Sequence variation in an antibody Fv directed against a BrnT family toxin

The starting design is an antibody Fv modelled against a bacterial toxin of the BrnT family, with its heavy and light chains meeting around a surface loop of the toxin. The structures and every judgement of binding below come from computation rather than experiment.

The target sequence is: MALRFEWDEAKAAFNLAKHGVDFVEAQTVFGDSQSITIFDEHHSDEEDRFIDIGLSLFGRLLVVVYTERDDHIRIISCRPALLSEQAAYERHDT

The starting design is: VH: EVQLVQSGAEVKKPGSSVKVSCKASGGSFSRRAYSWVRQAPGQGLEWMGGIVPLVDLLNYAQKFQGRVTITADESTSTAYMELSSLRSEDTAVYYCARQGPIDPNNLDSWGQGTLVTVSS VL: NFMLTQPHSVSESPGKTVTISCTRSSGSIDSTFLYWYQQRPGSAPTTVIYRGDKRPSGVPDRFSGSIDSSSNSASLTISGLKTEDEADYYCQSHDSAGGAMVFGGGTKLTVL

In silico complex, binder last:
Amino acid sequence: MALRFEWDEAKAAFNLAKHGVDFVEAQTVFGDSQSITIFDEHHSDEEDRFIDIGLSLFGRLLVVVYTERDDHIRIISCRPALLSEQAAYERHDT
Amino acid sequence: EVQLVQSGAEVKKPGSSVKVSCKASGGSFSRRAYSWVRQAPGQGLEWMGGIVPLVDLLNYAQKFQGRVTITADESTSTAYMELSSLRSEDTAVYYCARQGPIDPNNLDSWGQGTLVTVSS
Amino acid sequence: NFMLTQPHSVSESPGKTVTISCTRSSGSIDSTFLYWYQQRPGSAPTTVIYRGDKRPSGVPDRFSGSIDSSSNSASLTISGLKTEDEADYYCQSHDSAGGAMVFGGGTKLTVL
């Protein structure tokens, strides 16, 4: 069953300019069965927000911030992972 | 355990097309990325493109843009690669490969290869 | 948009150590992960190193990988060479801008 994604196109353009990551690439992180999902308590007051650390199909580790609604995933931002986040991913991957 | 079984060898004339199939068995089809990689005799590996059925992602190498079409049929768990306007330089073994669940950028399963010979 | 350059061939005696280089022509080698494949004659490739320095299950620990950011290159090192190691070896990474896979030109390893 296909996952459904949405995002604000203006935010996507800003994210690409700032972080060098296209949201099309970011959605591929959801195919990583070894990804780490973190509930973002600091930004979840009005809508539950999550952070995934996972491998994209473009060959790099990303941090993807998103919300869930029914069967949709709304991508808010994404960036390449920091070295510490890569270390955490590799410890979890073992 | 996933196996990738490709269609048999083909002999084609210049200017024609070839469509190679790659049937996946023993695993989930739609969540995996599938790539097509070719190897001309005595030459290295050359990526042609790939498909991720789950998210309808298609990506083609620039060299093959306009000549290659990659599709997937989820009902039969089969990926296809069609190369048109064949030339003698397209003589190669064509592989399908699956990018794995543990590392989606690693080609962890490969088909047996399909030899396509283009001759006049 | 970039190339991965490997020596065309290397040869070494059984029991010795060989290193195969893979140099990225533009952009940082650290921008995407790097992989190594072994291809024996008549067979499909198999992975011997993933994400720069990790071995899949079943790959002997005499295979090792490393990344040298300062020279923008990766290395595959095979110690204790065996005749069964005679194969072609390819490095591979992605172009992060478009997601294309890029293979190195391949290195033929001969074990004499």

Residues are numbered sequentially along each chain, not by an antibody convention. The loop comprises target Leu57 and Phe58, flanked by strands bearing Leu55, Ser56, Gly59 and Arg60. Heavy Ala33, Val52, Pro104 and Asn105 surround target Leu57, while heavy Leu54 and Val55 reach the toxin's amino terminus. Light Thr32, Phe33, His94 and Ser96 cover target Phe58 to Arg60, and light Arg51 and Lys54 form salt bridges near the toxin's carboxyl terminus. Each variant is made from, and compared with, the best design so far, termed the parent sequence.

(1) For the light p.Arg51Asn variant, the predicted strength of binding shrinks sharply. In the parent sequence, this CDR-L2 arginine lies against target Leu55 and forms a salt bridge with target Asp93. Asparagine is shorter and neutral, so it probably lacks the reach for either role, although the variant cannot be placed reliably enough to assign contacts. Arginine is retained.

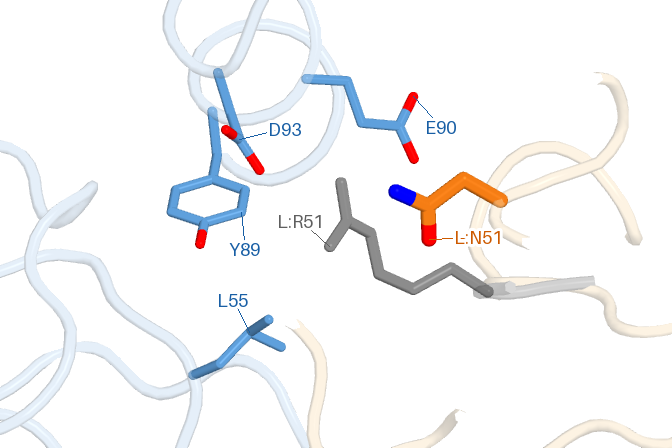
Light p.Arg51Asn near target Leu55, Tyr89, Glu90 and Asp93, with the old side chain gray, the new one orange and target residues blue. Only one of the repeated predictions is pictured each time, with dashes for its possible hydrogen bonds; the text follows the consensus of the predictions, so the two can differ.

(2) On the computed evidence, heavy p.Leu57Thr is a large loss for binding. The original leucine, in CDR-H2, only grazes Val24 and Thr28 on a target helix. The variant has no dependable modelled orientation, but a smaller, more polar side chain plausibly weakens an already marginal nonpolar contact. The edit is set aside.

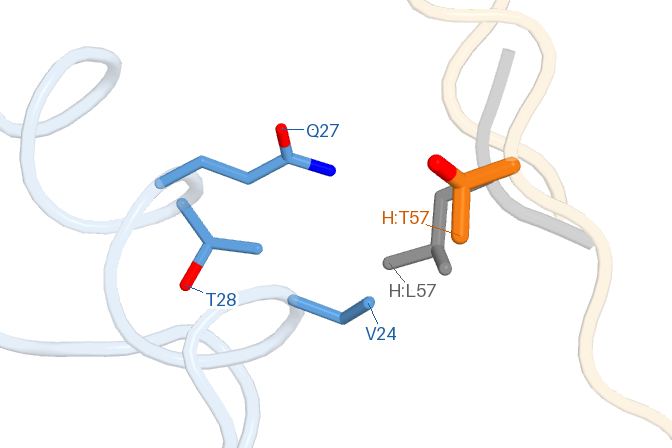
Heavy p.Leu57Thr laid onto the earlier design's pose, with target Val24, Gln27 and Thr28.

(3) Consider light p.Ser96Asn, which is predicted to worsen binding. The CDR-L3 serine rests against target Arg60. The bulkier amide may fit poorly beside that arginine, but the variant's position on the target is too uncertain to confirm this. Serine stays.

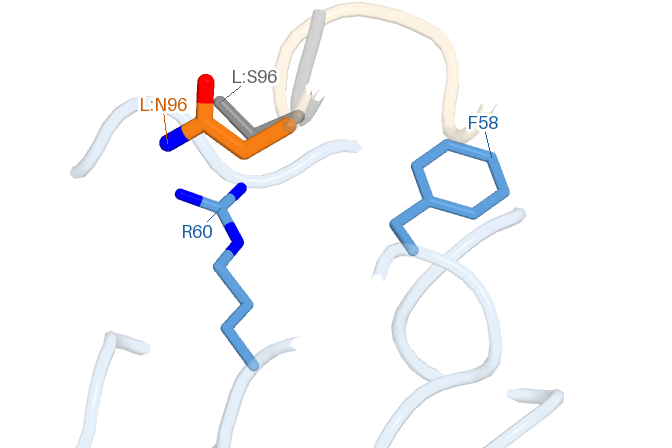
Light p.Ser96Asn superimposed on the earlier design's pose, with target Phe58 and Arg60.

(4) With light p.Lys54His, the binder is expected to bind about as strongly as the parent sequence. The salt bridge from this CDR-L2 lysine to target Glu90 becomes a hydrogen bond from histidine to the same glutamate. A polar partner thus appears sufficient here, even without a full positive charge. With no clear advantage, the edit is not adopted.

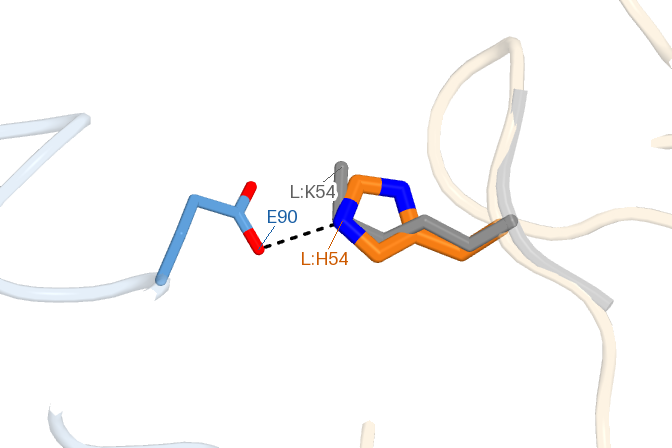
Light p.Lys54His beside target Glu90.

(5) Carrying heavy p.Leu57Phe, the binder is greatly improved in predicted binding relative to the parent sequence. Where leucine merely brushes target Val24 and Thr28, phenylalanine settles against both and also reaches target Leu57 and Phe58. The ring seems to fill a largely nonpolar space between helix and loop, a reading consistent with the poor showing of the smaller threonine. Elsewhere, heavy Val55 gains a backbone hydrogen bond to target Gln27, while heavy Asn105 loses its hydrogen bond and packing with target Gly59. This variant becomes the parent sequence.

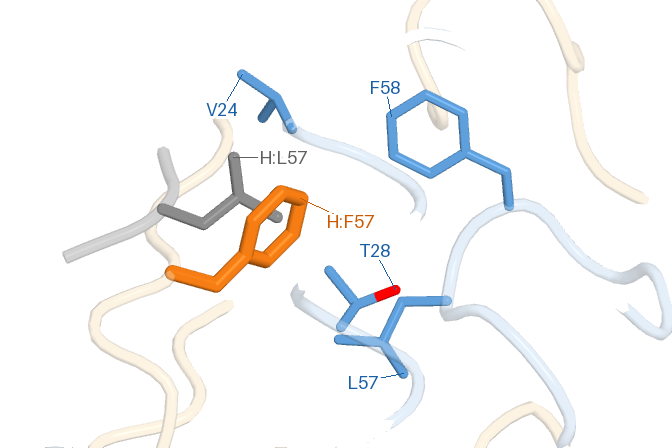
Heavy p.Leu57Phe with target Val24, Thr28, Leu57 and Phe58.

(6) For the light p.Gly99Ala variant, the modelled strength of binding falls steeply. The CDR-L3 glycine has only glancing contact with target Leu57 and Phe58, whereas alanine sits directly against Phe58. This added contact does not explain the loss. The methyl group may crowd the interface, or the loop may need a backbone shape that favors glycine. The edit is discarded.

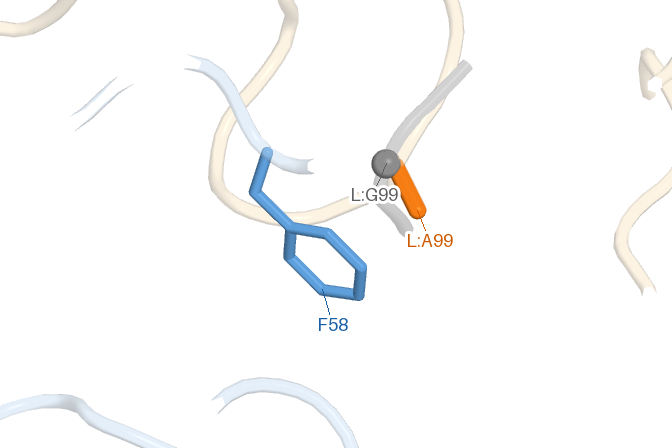
Light p.Gly99Ala beside target Phe58.

(7) As modelled, heavy p.Pro101Thr makes little difference to binding. In the current parent sequence, this CDR-H3 proline just skims target Gln34, while threonine makes a backbone hydrogen bond to target Ser33. Proline makes that bond in the starting design too, so it seems to owe little to the threonine side chain. Proline is kept.

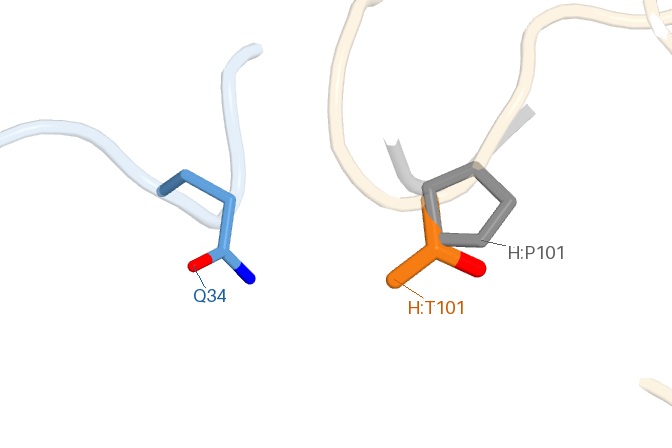
Heavy p.Pro101Thr near target Gln34.

(8) Consider heavy p.Pro53Leu, which is predicted to improve binding. At this CDR-H2 position, proline and leucine alike make only faint contact with target Ala2, so the contacts do not account for the gain. One possibility is that removing the proline ring lets neighboring residues sit more comfortably on the target. The edit joins heavy Phe57 in the parent sequence.

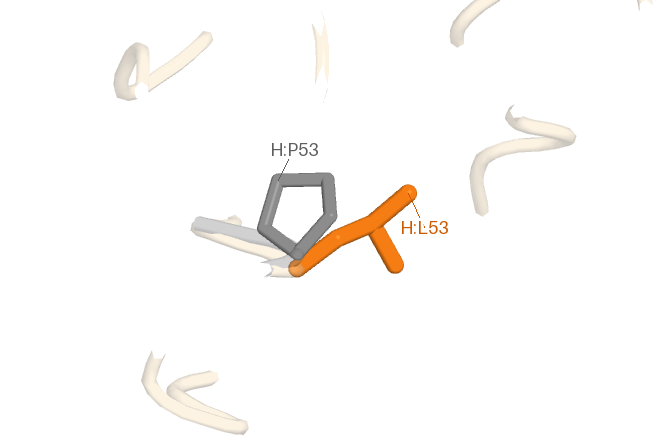
Heavy p.Pro53Leu, with no target residue close enough to be drawn.

(9) With heavy p.Pro101Asp, the binder is expected to bind far more weakly than the parent sequence. Here the parent's proline makes the backbone hydrogen bond to target Ser33, whereas aspartate holds no consistent contact and the Fv sits differently on the toxin. Since threonine is tolerated, the negative charge is a likelier cause than the loss of proline, perhaps because target Asp32 adjoins Ser33. Proline again remains.

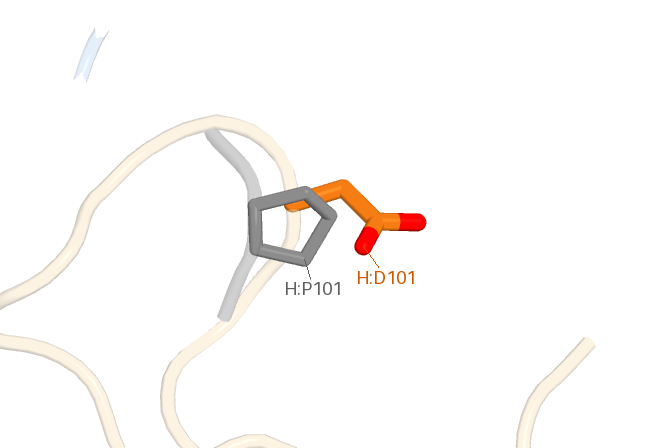
Heavy p.Pro101Asp with the old binder laid onto the new pose, and no target residue near enough to be drawn.

(10) Carrying heavy p.Asn105Gly, the binder is severely impaired in predicted binding. The CDR-H3 asparagine hydrogen-bonds to the backbone of target Ser56 and lies against target Leu57. Glycine keeps neither interaction and scarcely reaches target Gly59. Removing the amide probably unfastens CDR-H3 from the target loop, and extra flexibility may add to the cost. The parent sequence is unchanged.

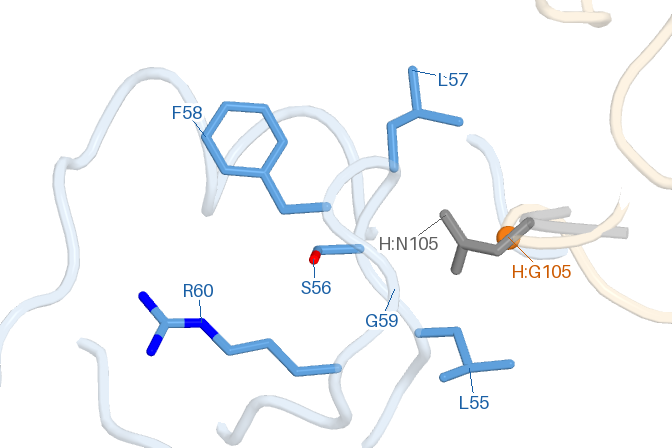
Heavy p.Asn105Gly with the target segment from Leu55 to Arg60.

(11) For the light p.Phe33Ser variant, the computed strength of binding shrinks greatly. The CDR-L1 phenylalanine contacts target Leu55, Arg60 and Gln86, and its backbone hydrogen-bonds to that of target Gly59. Serine is left simply resting on Gly59, with which light Thr32 loses contact. The broad ring apparently both covers this surface and holds its own loop in register, which a small polar residue is poorly suited to do. Phenylalanine is retained.

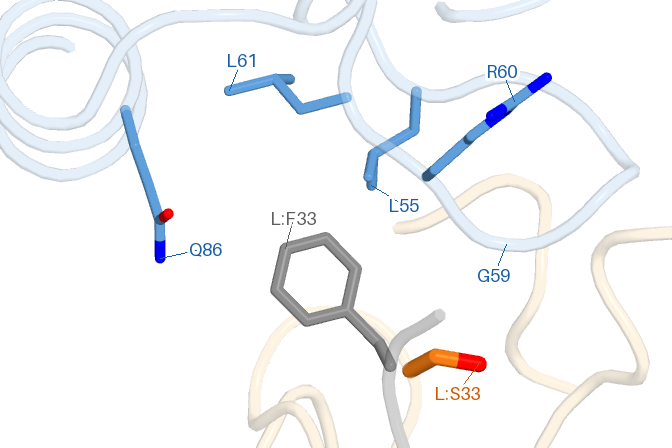
Light p.Phe33Ser with target Leu55, Gly59, Arg60, Leu61 and Gln86.

(12) In the prediction, light p.Thr32Asn is essentially neutral for binding. This CDR-L1 position trades packing against target Gly59 for a hydrogen bond to the backbone of target Phe58, and heavy Pro104 loses contact with target Asp32. The gains and losses seem to offset one another, and the edit is not carried forward.

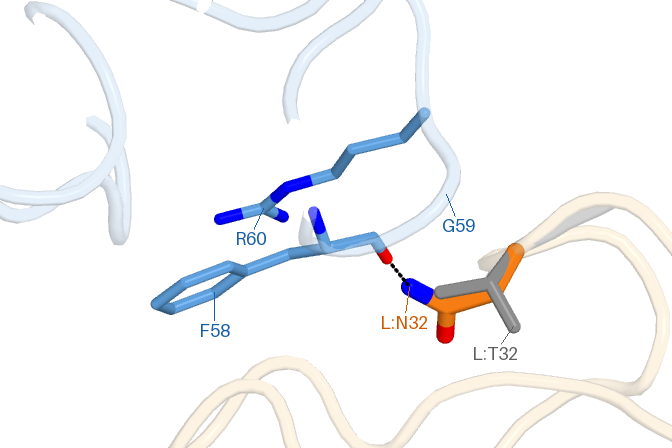
Light p.Thr32Asn with target Phe58, Gly59 and Arg60.

(13) Consider heavy p.Pro104Glu, which is predicted to make binding much worse. The CDR-H3 proline lies against target Asp32 and Leu55. Glutamate still touches Asp32 and adds a hydrogen bond to the backbone of target Ser33, but it brings like charges together. Target Leu55 loses contact with both this position and light Arg51, although light Phe33 now reaches target Leu61. Repulsion and lost nonpolar packing probably outweigh the additions, and the edit is rejected.

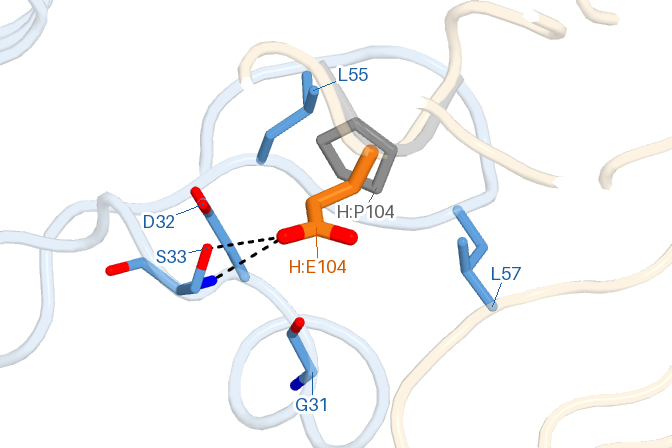
Heavy p.Pro104Glu with target Gly31, Asp32, Ser33, Leu55 and Leu57.

(14) With heavy p.Val52Leu, the binder is expected to bind more strongly than the parent sequence. Both side chains meet target Leu57 from CDR-H2, and the longer leucine may fit it more snugly. Nearby, heavy Val55 exchanges its backbone hydrogen bond to target Gln27 for packing against that residue, and parts from target Phe30. These mixed changes leave the cause uncertain. The edit enters the parent sequence.

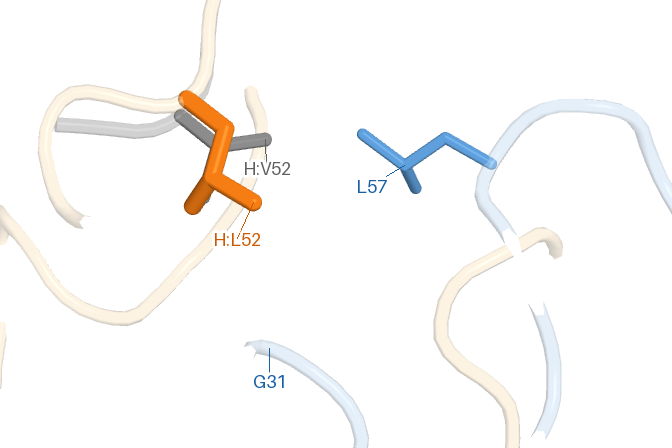
Heavy p.Val52Leu with target Gly31 and Leu57.

(15) Carrying heavy p.Leu52Met, the binder is about unchanged in predicted binding. Methionine keeps the contact with target Leu57 and extends to target Gly31. Heavy Val55 reverts to its earlier contacts with target Gln27 and Phe30, while heavy Phe57 loses touch with target Val24. Either nonpolar side chain seems to serve, with the extra reach only redistributing contacts. Leucine stays.

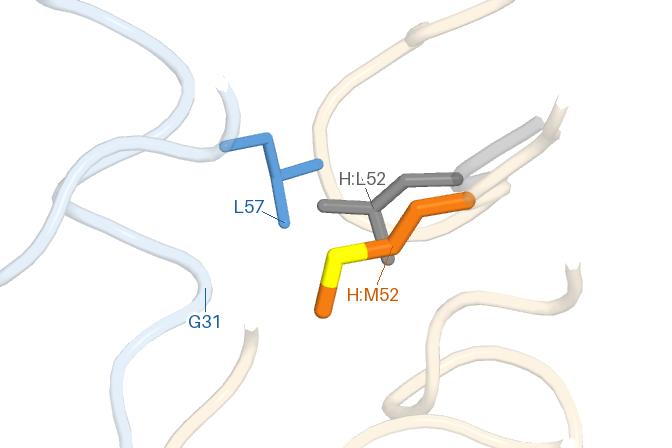
Heavy p.Leu52Met with target Gly31 and Leu57.

The best design overall carries heavy p.Val52Leu/p.Pro53Leu/p.Leu57Phe, all in CDR-H2, with the light chain unaltered. Its interface is modelled with confidence, and it is predicted to bind far better than the starting design.

Its sequence is: VH: EVQLVQSGAEVKKPGSSVKVSCKASGGSFSRRAYSWVRQAPGQGLEWMGGILLLVDFLNYAQKFQGRVTITADESTSTAYMELSSLRSEDTAVYYCARQGPIDPNNLDSWGQGTLVTVSS VL: NFMLTQPHSVSESPGKTVTISCTRSSGSIDSTFLYWYQQRPGSAPTTVIYRGDKRPSGVPDRFSGSIDSSSNSASLTISGLKTEDEADYYCQSHDSAGGAMVFGGGTKLTVL

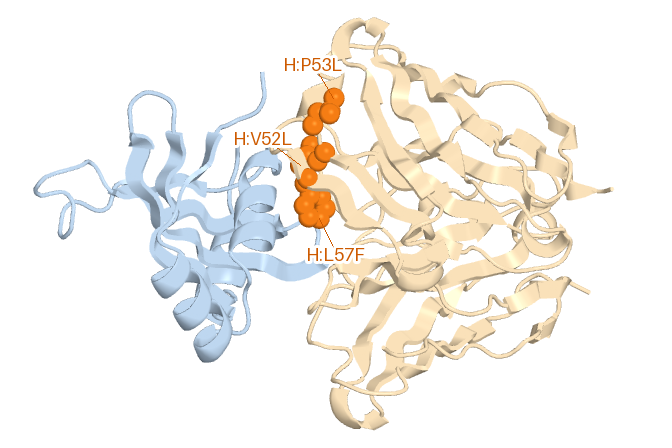
The whole final complex, with the target pale blue, the binder pale orange and the side chains that differ from the start as orange spheres.

Taken together, the predictions favor a binder that encloses target Leu57 and Phe58 with nonpolar side chains and hydrogen-bonds to the flanking backbone. On the heavy chain, this means an aromatic ring at position 57 to bridge the target's loop and helix, leucine or methionine at 52, and asparagine at 105 for target Ser56. Leucine is preferred to proline at heavy 53, for reasons the contacts leave open. On the light chain, the predictions favor phenylalanine at 33 and arginine at 51, both against target Leu55. The arginine's initial salt bridge is absent from the final model, so its length may matter as much as its charge. Light 54 accepts lysine or histidine opposite target Glu90, light 32 accepts threonine or asparagine, and heavy 101 accepts proline or threonine.

The predictions disfavor acidic residues at heavy 101 and 104, near target Asp32 and Ser33, as well as added bulk at light Ser96 and Gly99. They likewise disfavor smaller side chains at heavy 57 and 105 and at light 33 and 51, the positions that appear to carry the interface.